The target is a DUF4488 domain-containing protein from Bacteroidota: MKNFIFISLLTLLTLSSQGQIQNNSALPKPIEGQFENPIYKLFPTENYWTFIKLDTRNGKMSQVHFTISEEGYEGELILNSDSLVLTSEEVNGRFTLYPTKNMYNFILLDQINGRTYQVQWNSEKEKRFVSRIY

The starting design is a 78-residue helical minibinder: DRELLREAERLLQEMWKAMDKIFDKLWDAGDDDDDADDLARRQQQLRDLYKSLAAAIQQGASAEELAEFRRRFAEILQ

The predicted pose of the binder on its target:
Amino acid sequence: MKNFIFISLLTLLTLSSQGQIQNNSALPKPIEGQFENPIYKLFPTENYWTFIKLDTRNGKMSQVHFTISEEGYEGELILNSDSLVLTSEEVNGRFTLYPTKNMYNFILLDQINGRTYQVQWNSEKEKRFVSRIY
Amino acid sequence: DRELLREAERLLQEMWKAMDKIFDKLWDAGDDDDDADDLARRQQQLRDLYKSLAAAIQQGASAEELAEFRRRFAEILQ
Repeated sequence: MKNFIFISLLTLLTLSSQGQIQNNSALPKPIEGQFENPIYKLFPTENYWTFIKLDTRNGKMSQVHFTISEEGYEGELILNSDSLVLTSEEVNGRFTLYPTKNMYNFILLDQINGRTYQVQWNSEKEKRFVSRIY
Repeated sequence: DRELLREAERLLQEMWKAMDKIFDKLWDAGDDDDDADDLARRQQQLRDLYKSLAAAIQQGASAEELAEFRRRFAEILQ
């Protein structure tokens, strides 16, 4: 449990009953560790509009596309729908992703047994895959 | 400005498509392909320019800045 609250020197400006210790005082920092072992994580890709959403329990993944204009694509597309472990073996934070120098590739790591997988995202469904690296 | 934002996204998409095309050519290149080093250099230049444009868009790139990015993109593709 994170029962420690950090109030930096740049303390909360909105404690109004204390009489504006401020100055344009800086806002307090968010409490670190709100989700130390989240179930889902987003990883940026090199593409401006695309993130990979990972279910850290089991290695399921989707591509999350957003847009900043009315003409762009927005949606969530399946990248990996299969669990890489049994349901009884799911642990929050079990899987994580590392980018590579290849614009389309990540390495997925099972942090419990050390298995690695090549992950290729792509706008074309046929070019998406997850493949164990032996 | 909505039109400016559409042009910025269009330019980003064009750059990505060019990078994707070079990626396919590098995948198909043999170890004796004389153009492979040039293609790799151009792809890296495009990746760097793409990142710079993306950052500029987040900071509110002007029409003049977008025109300069488009000029630099054309130079890399020559």

The site consists mostly of target loops. The binder's first helix runs past the target's I68, W49, Y48, M103 and Y104, while its second helix meets the target's E46 to Y48 and K101. All structures and binding changes here come from computation, with nothing measured in the lab.

Would E to F at position 9 make a stronger or a weaker candidate for binding the target?

Prediction: Stronger, it seems. On the first helix, E9 hydrogen-bonds with the target's W49, I68 and S69. F9 gives up those bonds, stays against W49 and I68, and reaches Y48. This aromatic and aliphatic patch probably suits a nonpolar ring better than a charge. The mutation is carried forward.

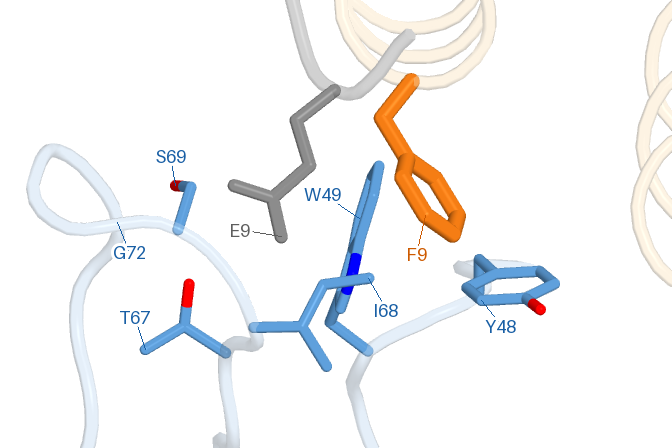
E to F at position 9 by target Y48, W49 and I68, with the old side chain gray, the new one orange and target residues blue. In every panel, a dashed line is a polar contact in that particular model; the description keeps to bonds found in a majority of the models.

If L to R at position 12 were made, would you expect a stronger or weaker binder?

Prediction: Much weaker. L12 rests against target Y48 and W49, whereas R12 reaches only Y48, and the binder's F9 loses Y48. A long, charged side chain seems to fit poorly among these rings.

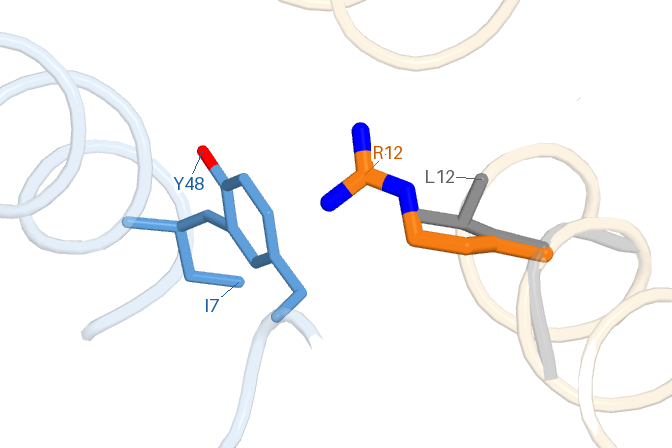
L to R at position 12, near target I7 and Y48.

What does L to I at position 12 do to the modelled affinity?

Prediction: Lowers it sharply. I12 keeps target W49 but loses Y48, as does the binder's F9. Isoleucine is as nonpolar as leucine but branches nearer the backbone, so shape appears to matter here.

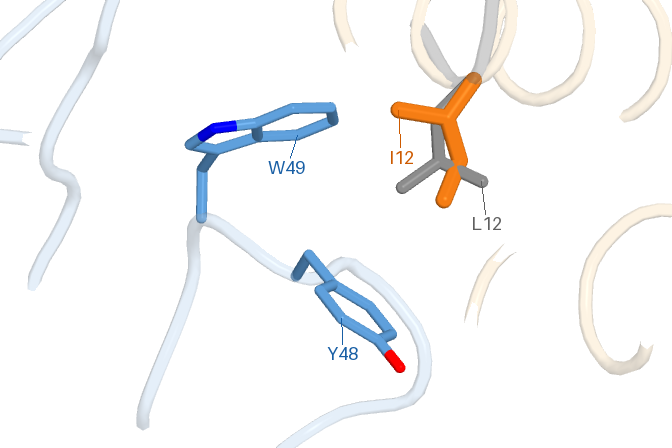
L to I at position 12, beside target Y48 and W49.

Can R to V at position 47 out-bind the best design so far in the model?

Prediction: No, it falls far short. From the second helix, R47 forms a salt bridge with target E46 and a hydrogen bond to the K101 backbone. Short, uncharged valine makes no lasting contact and the binder shifts, suggesting that arginine anchors it.

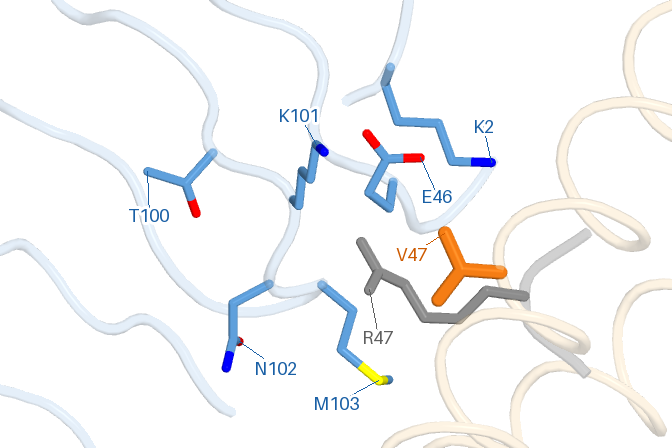
R to V at position 47, near target E46 and K101.

Does E to D at position 68 reduce the computed affinity?

Prediction: No, it stays about the same. Neither side chain at this third-helix position holds a contact with the target. The binder keeps E68.

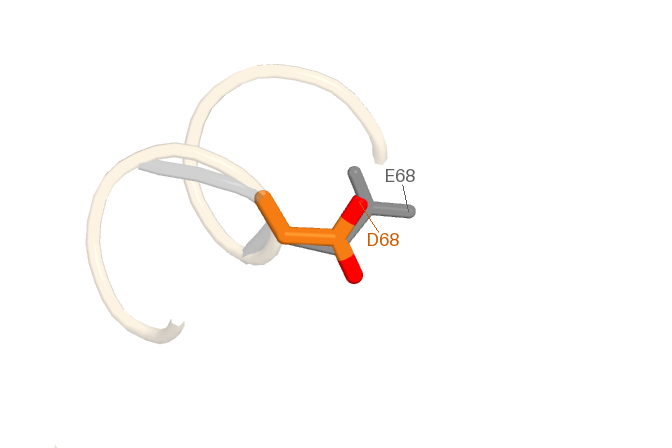
E to D at position 68, with no target residue close enough to draw.

Could you check whether Q to D at position 13, with F to Y at position 23, gives the target a stronger predicted partner?

Prediction: Yes, a stronger partner. Q13 leans on target W49, while D13 hydrogen-bonds to it. Y23 retains the phenylalanine's contacts with target M103 and Y104 and adds a hydrogen bond to N102. Either new bond could help, and the gain comes despite the binder's W16 losing its hydrogen bond to target Y104. Both mutations join F9.

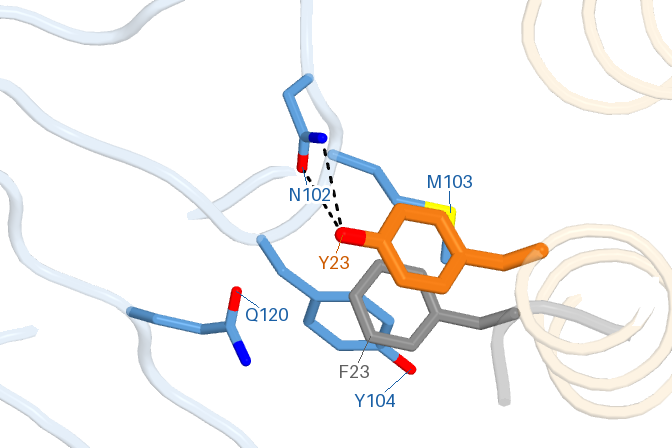
F to Y at position 23, beside target N102, M103 and Y104.

Would D to N at position 24, with Y to R at position 50, make a stronger or a weaker candidate?

Prediction: Far weaker, it seems. The salt bridge from D24 to target K127 becomes a neutral hydrogen bond. Y50 touches target N47 and bonds to the Y48 backbone, whereas R50 bonds to the E46 backbone and lies against Y48. The lost charge pair, the lost ring or both may be responsible.

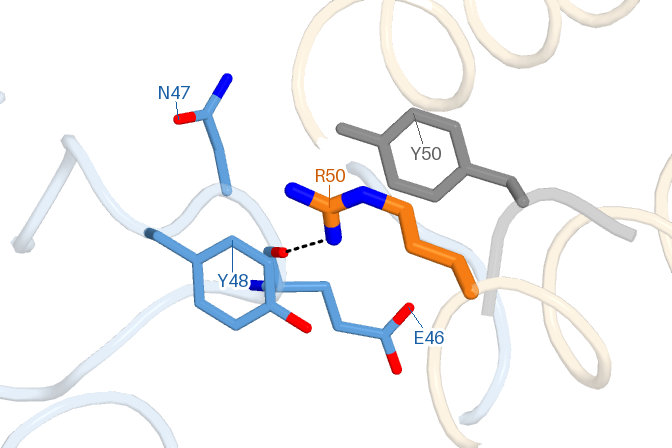
Y to R at position 50, beside target E46, N47 and Y48.

With I to V at position 22 and Q to A at position 59, would you expect a stronger or weaker binder?

Prediction: Neither; comparable to before. These positions have no persistent target contact before or after, which probably explains their tolerance. The pair is not kept.

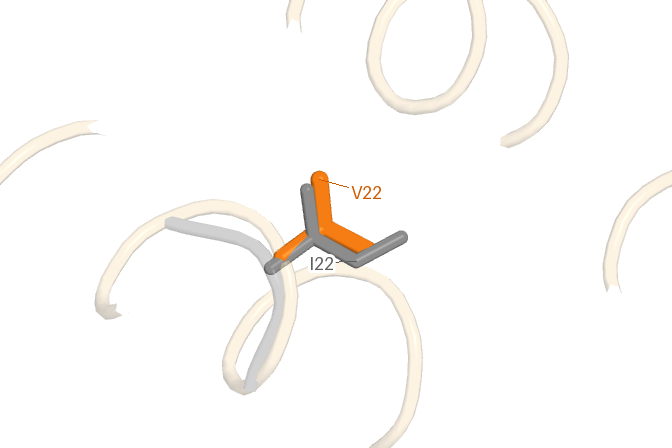
I to V at position 22, with no target residue close enough to draw.

What does D to E at position 24, with A to F at position 54, do to the modelled affinity?

Prediction: Lowers it greatly. E24 preserves the salt bridge to target K127, and F54 touches target Y48 as alanine does, so the contacts leave the drop unexplained. Crowding by the larger ring is possible, but this step cannot separate the mutations.

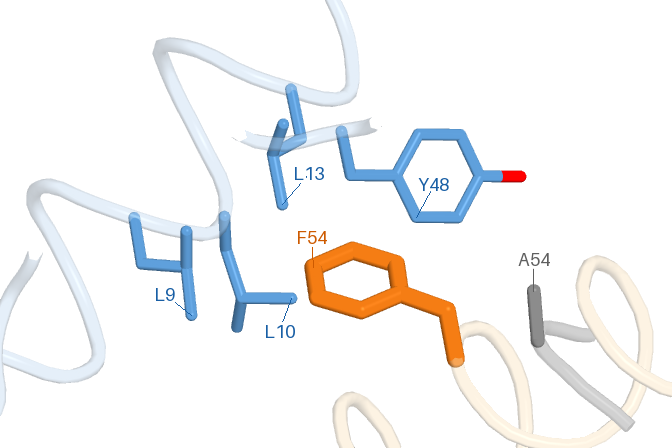
A to F at position 54, near target L13 and Y48.

Can D to I at position 20 out-bind the best design so far in the model?

Prediction: No, it falls well short. D20 hydrogen-bonds to target Y104, while isoleucine only grazes M103 and Y104. A new salt bridge from the binder's K51 to target E46 does not compensate, suggesting that position 20 needs a hydrogen-bond acceptor.

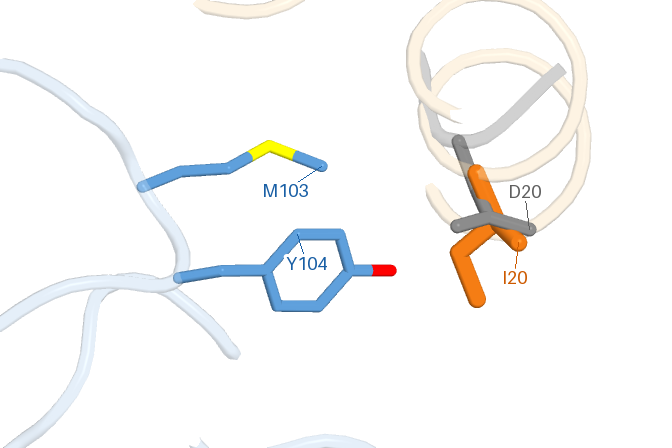
D to I at position 20, beside target M103 and Y104.

Does F to A at position 9, with W to S at position 16, reduce the computed affinity?

Prediction: Yes, severely. A9 keeps target W49 and I68 but cannot reach Y48. W16 nestles among target E46, N47, M103, Y104 and W121, whereas serine just brushes N47 and Y104. The binder settles differently, plausibly because so much aromatic surface disappears at once.

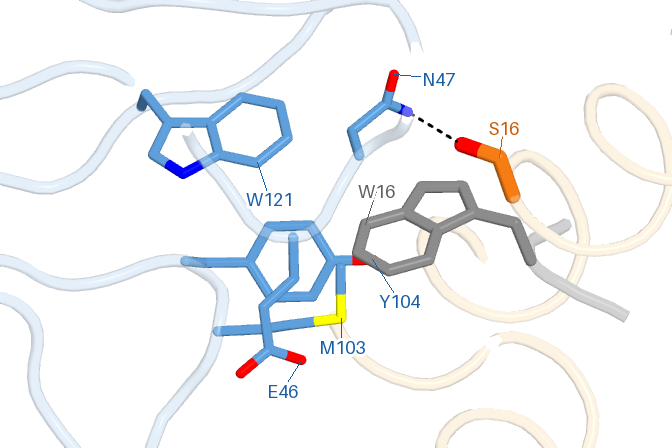
W to S at position 16, among target E46, N47, M103, Y104 and W121.

Could you check whether Y to F at position 50, with A to P at position 54, gives the target a stronger predicted partner?

Prediction: No, a much weaker one. Both new residues touch target Y48, but position 50 loses N47, the binder's F9 loses Y48, and D13 loses its bond to W49. Proline may distort the second helix, though the missing tyrosine hydroxyl could also matter.

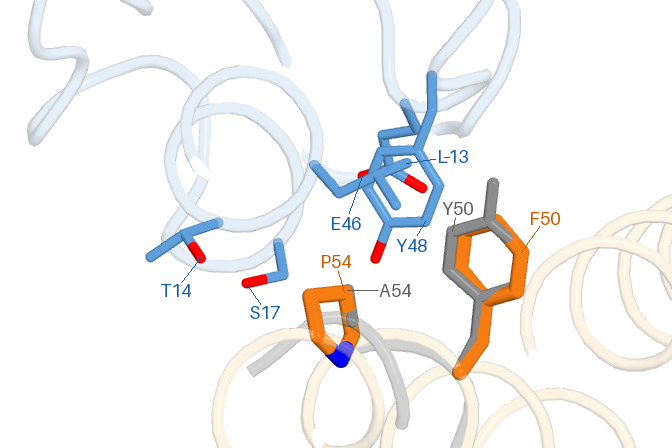
Y to F at position 50 and A to P at position 54, near target L13, E46 and Y48.

Would Q to R at position 58 make a stronger or a weaker candidate?

Prediction: Neither; it seems equivalent. Q58 skims target L13 and R58 skims target Y48, so this second-helix position appears peripheral. Q58 stays.

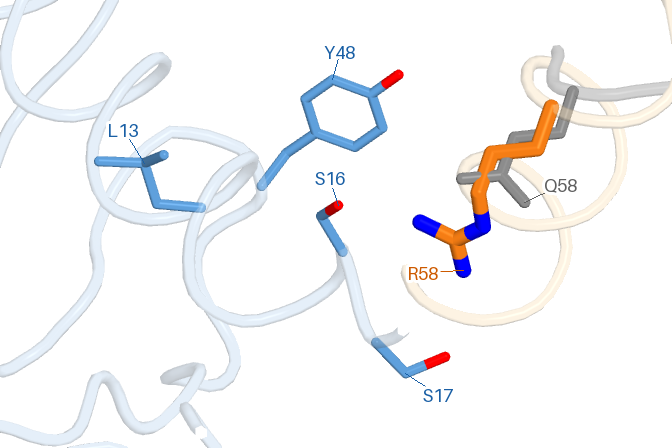
Q to R at position 58, near target L13 and Y48.

With Y to I at position 23 and R to S at position 47, would you expect a stronger or weaker binder?

Prediction: Weaker. I23 holds target M103 but loses N102 and Y104. S47 hardly reaches target E46, giving up the salt bridge and the bond to the K101 backbone. The second loss echoes the valine result, though either mutation could contribute.

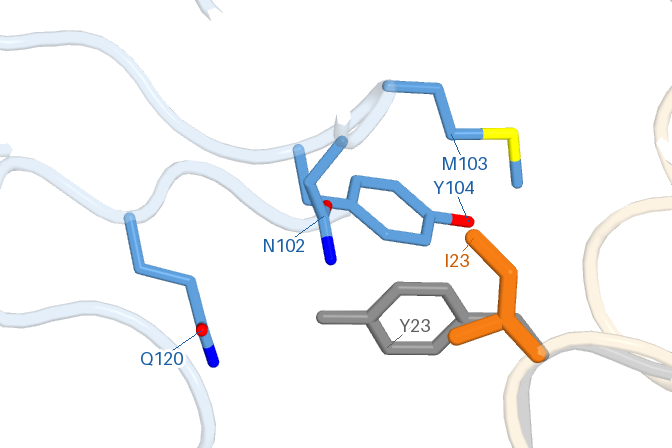
Y to I at position 23, near target N102, M103 and Y104.

What does L to M at position 12, with Y to K at position 23, do to the modelled affinity?

Prediction: Lowers it substantially. M12 adds target W49 to its Y48 contact, but the binder's F9 loses Y48 and D13 loses its bond to W49. K23 lies along target M103 and Y104 without bonding to N102. Either change may disturb the fit.

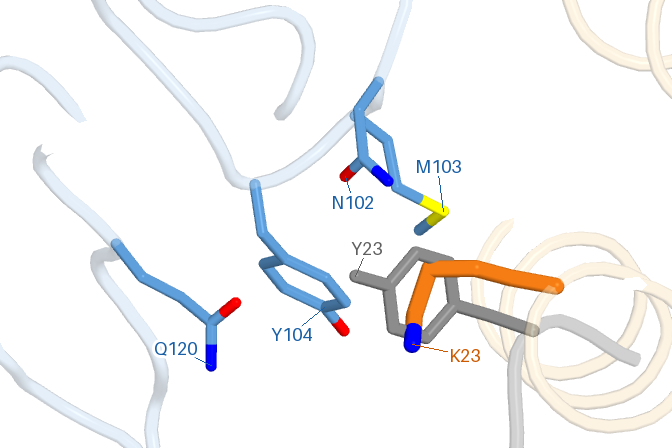
Y to K at position 23, near target N102, M103 and Y104.

Can W to H at position 16 out-bind the best design so far in the model?

Prediction: No, it falls far short. No reliable binding arrangement emerges, so histidine's contacts are unknown. Its smaller, more polar ring presumably cannot replace tryptophan between target N47, M103 and W121.

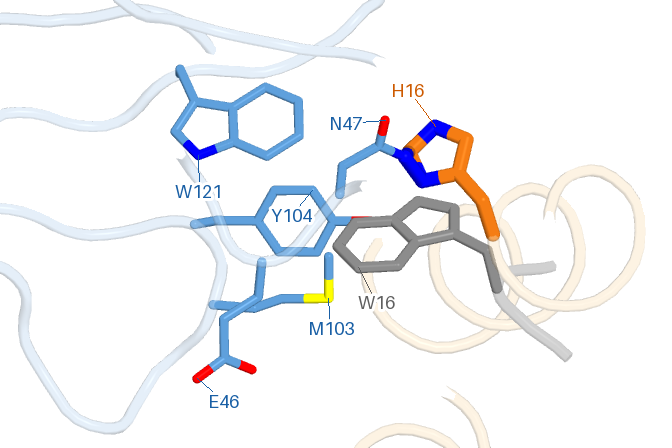
W to H at position 16, with target E46, N47, M103, Y104 and W121.

The best design overall carries F9, D13 and Y23. It is predicted to bind far better than the start, with a confidently modelled interface: DRELLREAFRLLDEMWKAMDKIYDKLWDAGDDDDDADDLARRQQQLRDLYKSLAAAIQQGASAEELAEFRRRFAEILQ

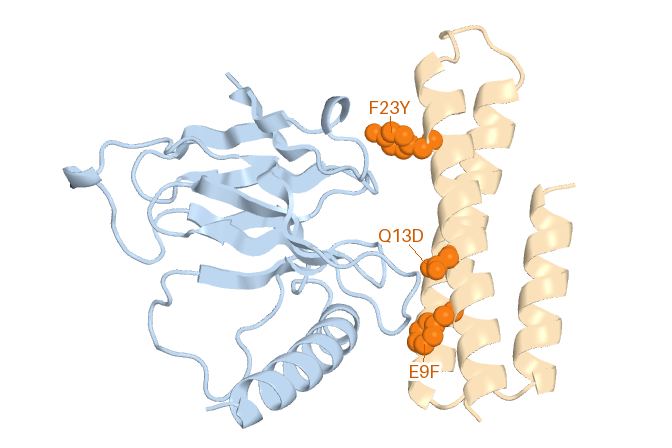
The final complex, with the target pale blue, the binder pale orange and side chains that differ from the start as orange spheres.

For this target, the predictions favor a nonpolar core on the binder's first helix: phenylalanine at 9 and leucine at 12 against the target's Y48 region, and tryptophan at 16 between the loops bearing target N47 and M103. Around that core, they favor aspartate at 20 for target Y104 and arginine at 47 for target E46 and K101. D13 and Y23, bonding to target W49 and N102, are supported as a pair. D24, Y50 and a small A54 look worth keeping, though they were only changed alongside other residues.

The predictions argue against shrinking W16 or R47, replacing L12 even with isoleucine, and making position 20 nonpolar. Bulk or proline at 54 is also suspect, while the changes tried at 22, 58, 59 and 68 make little predicted difference.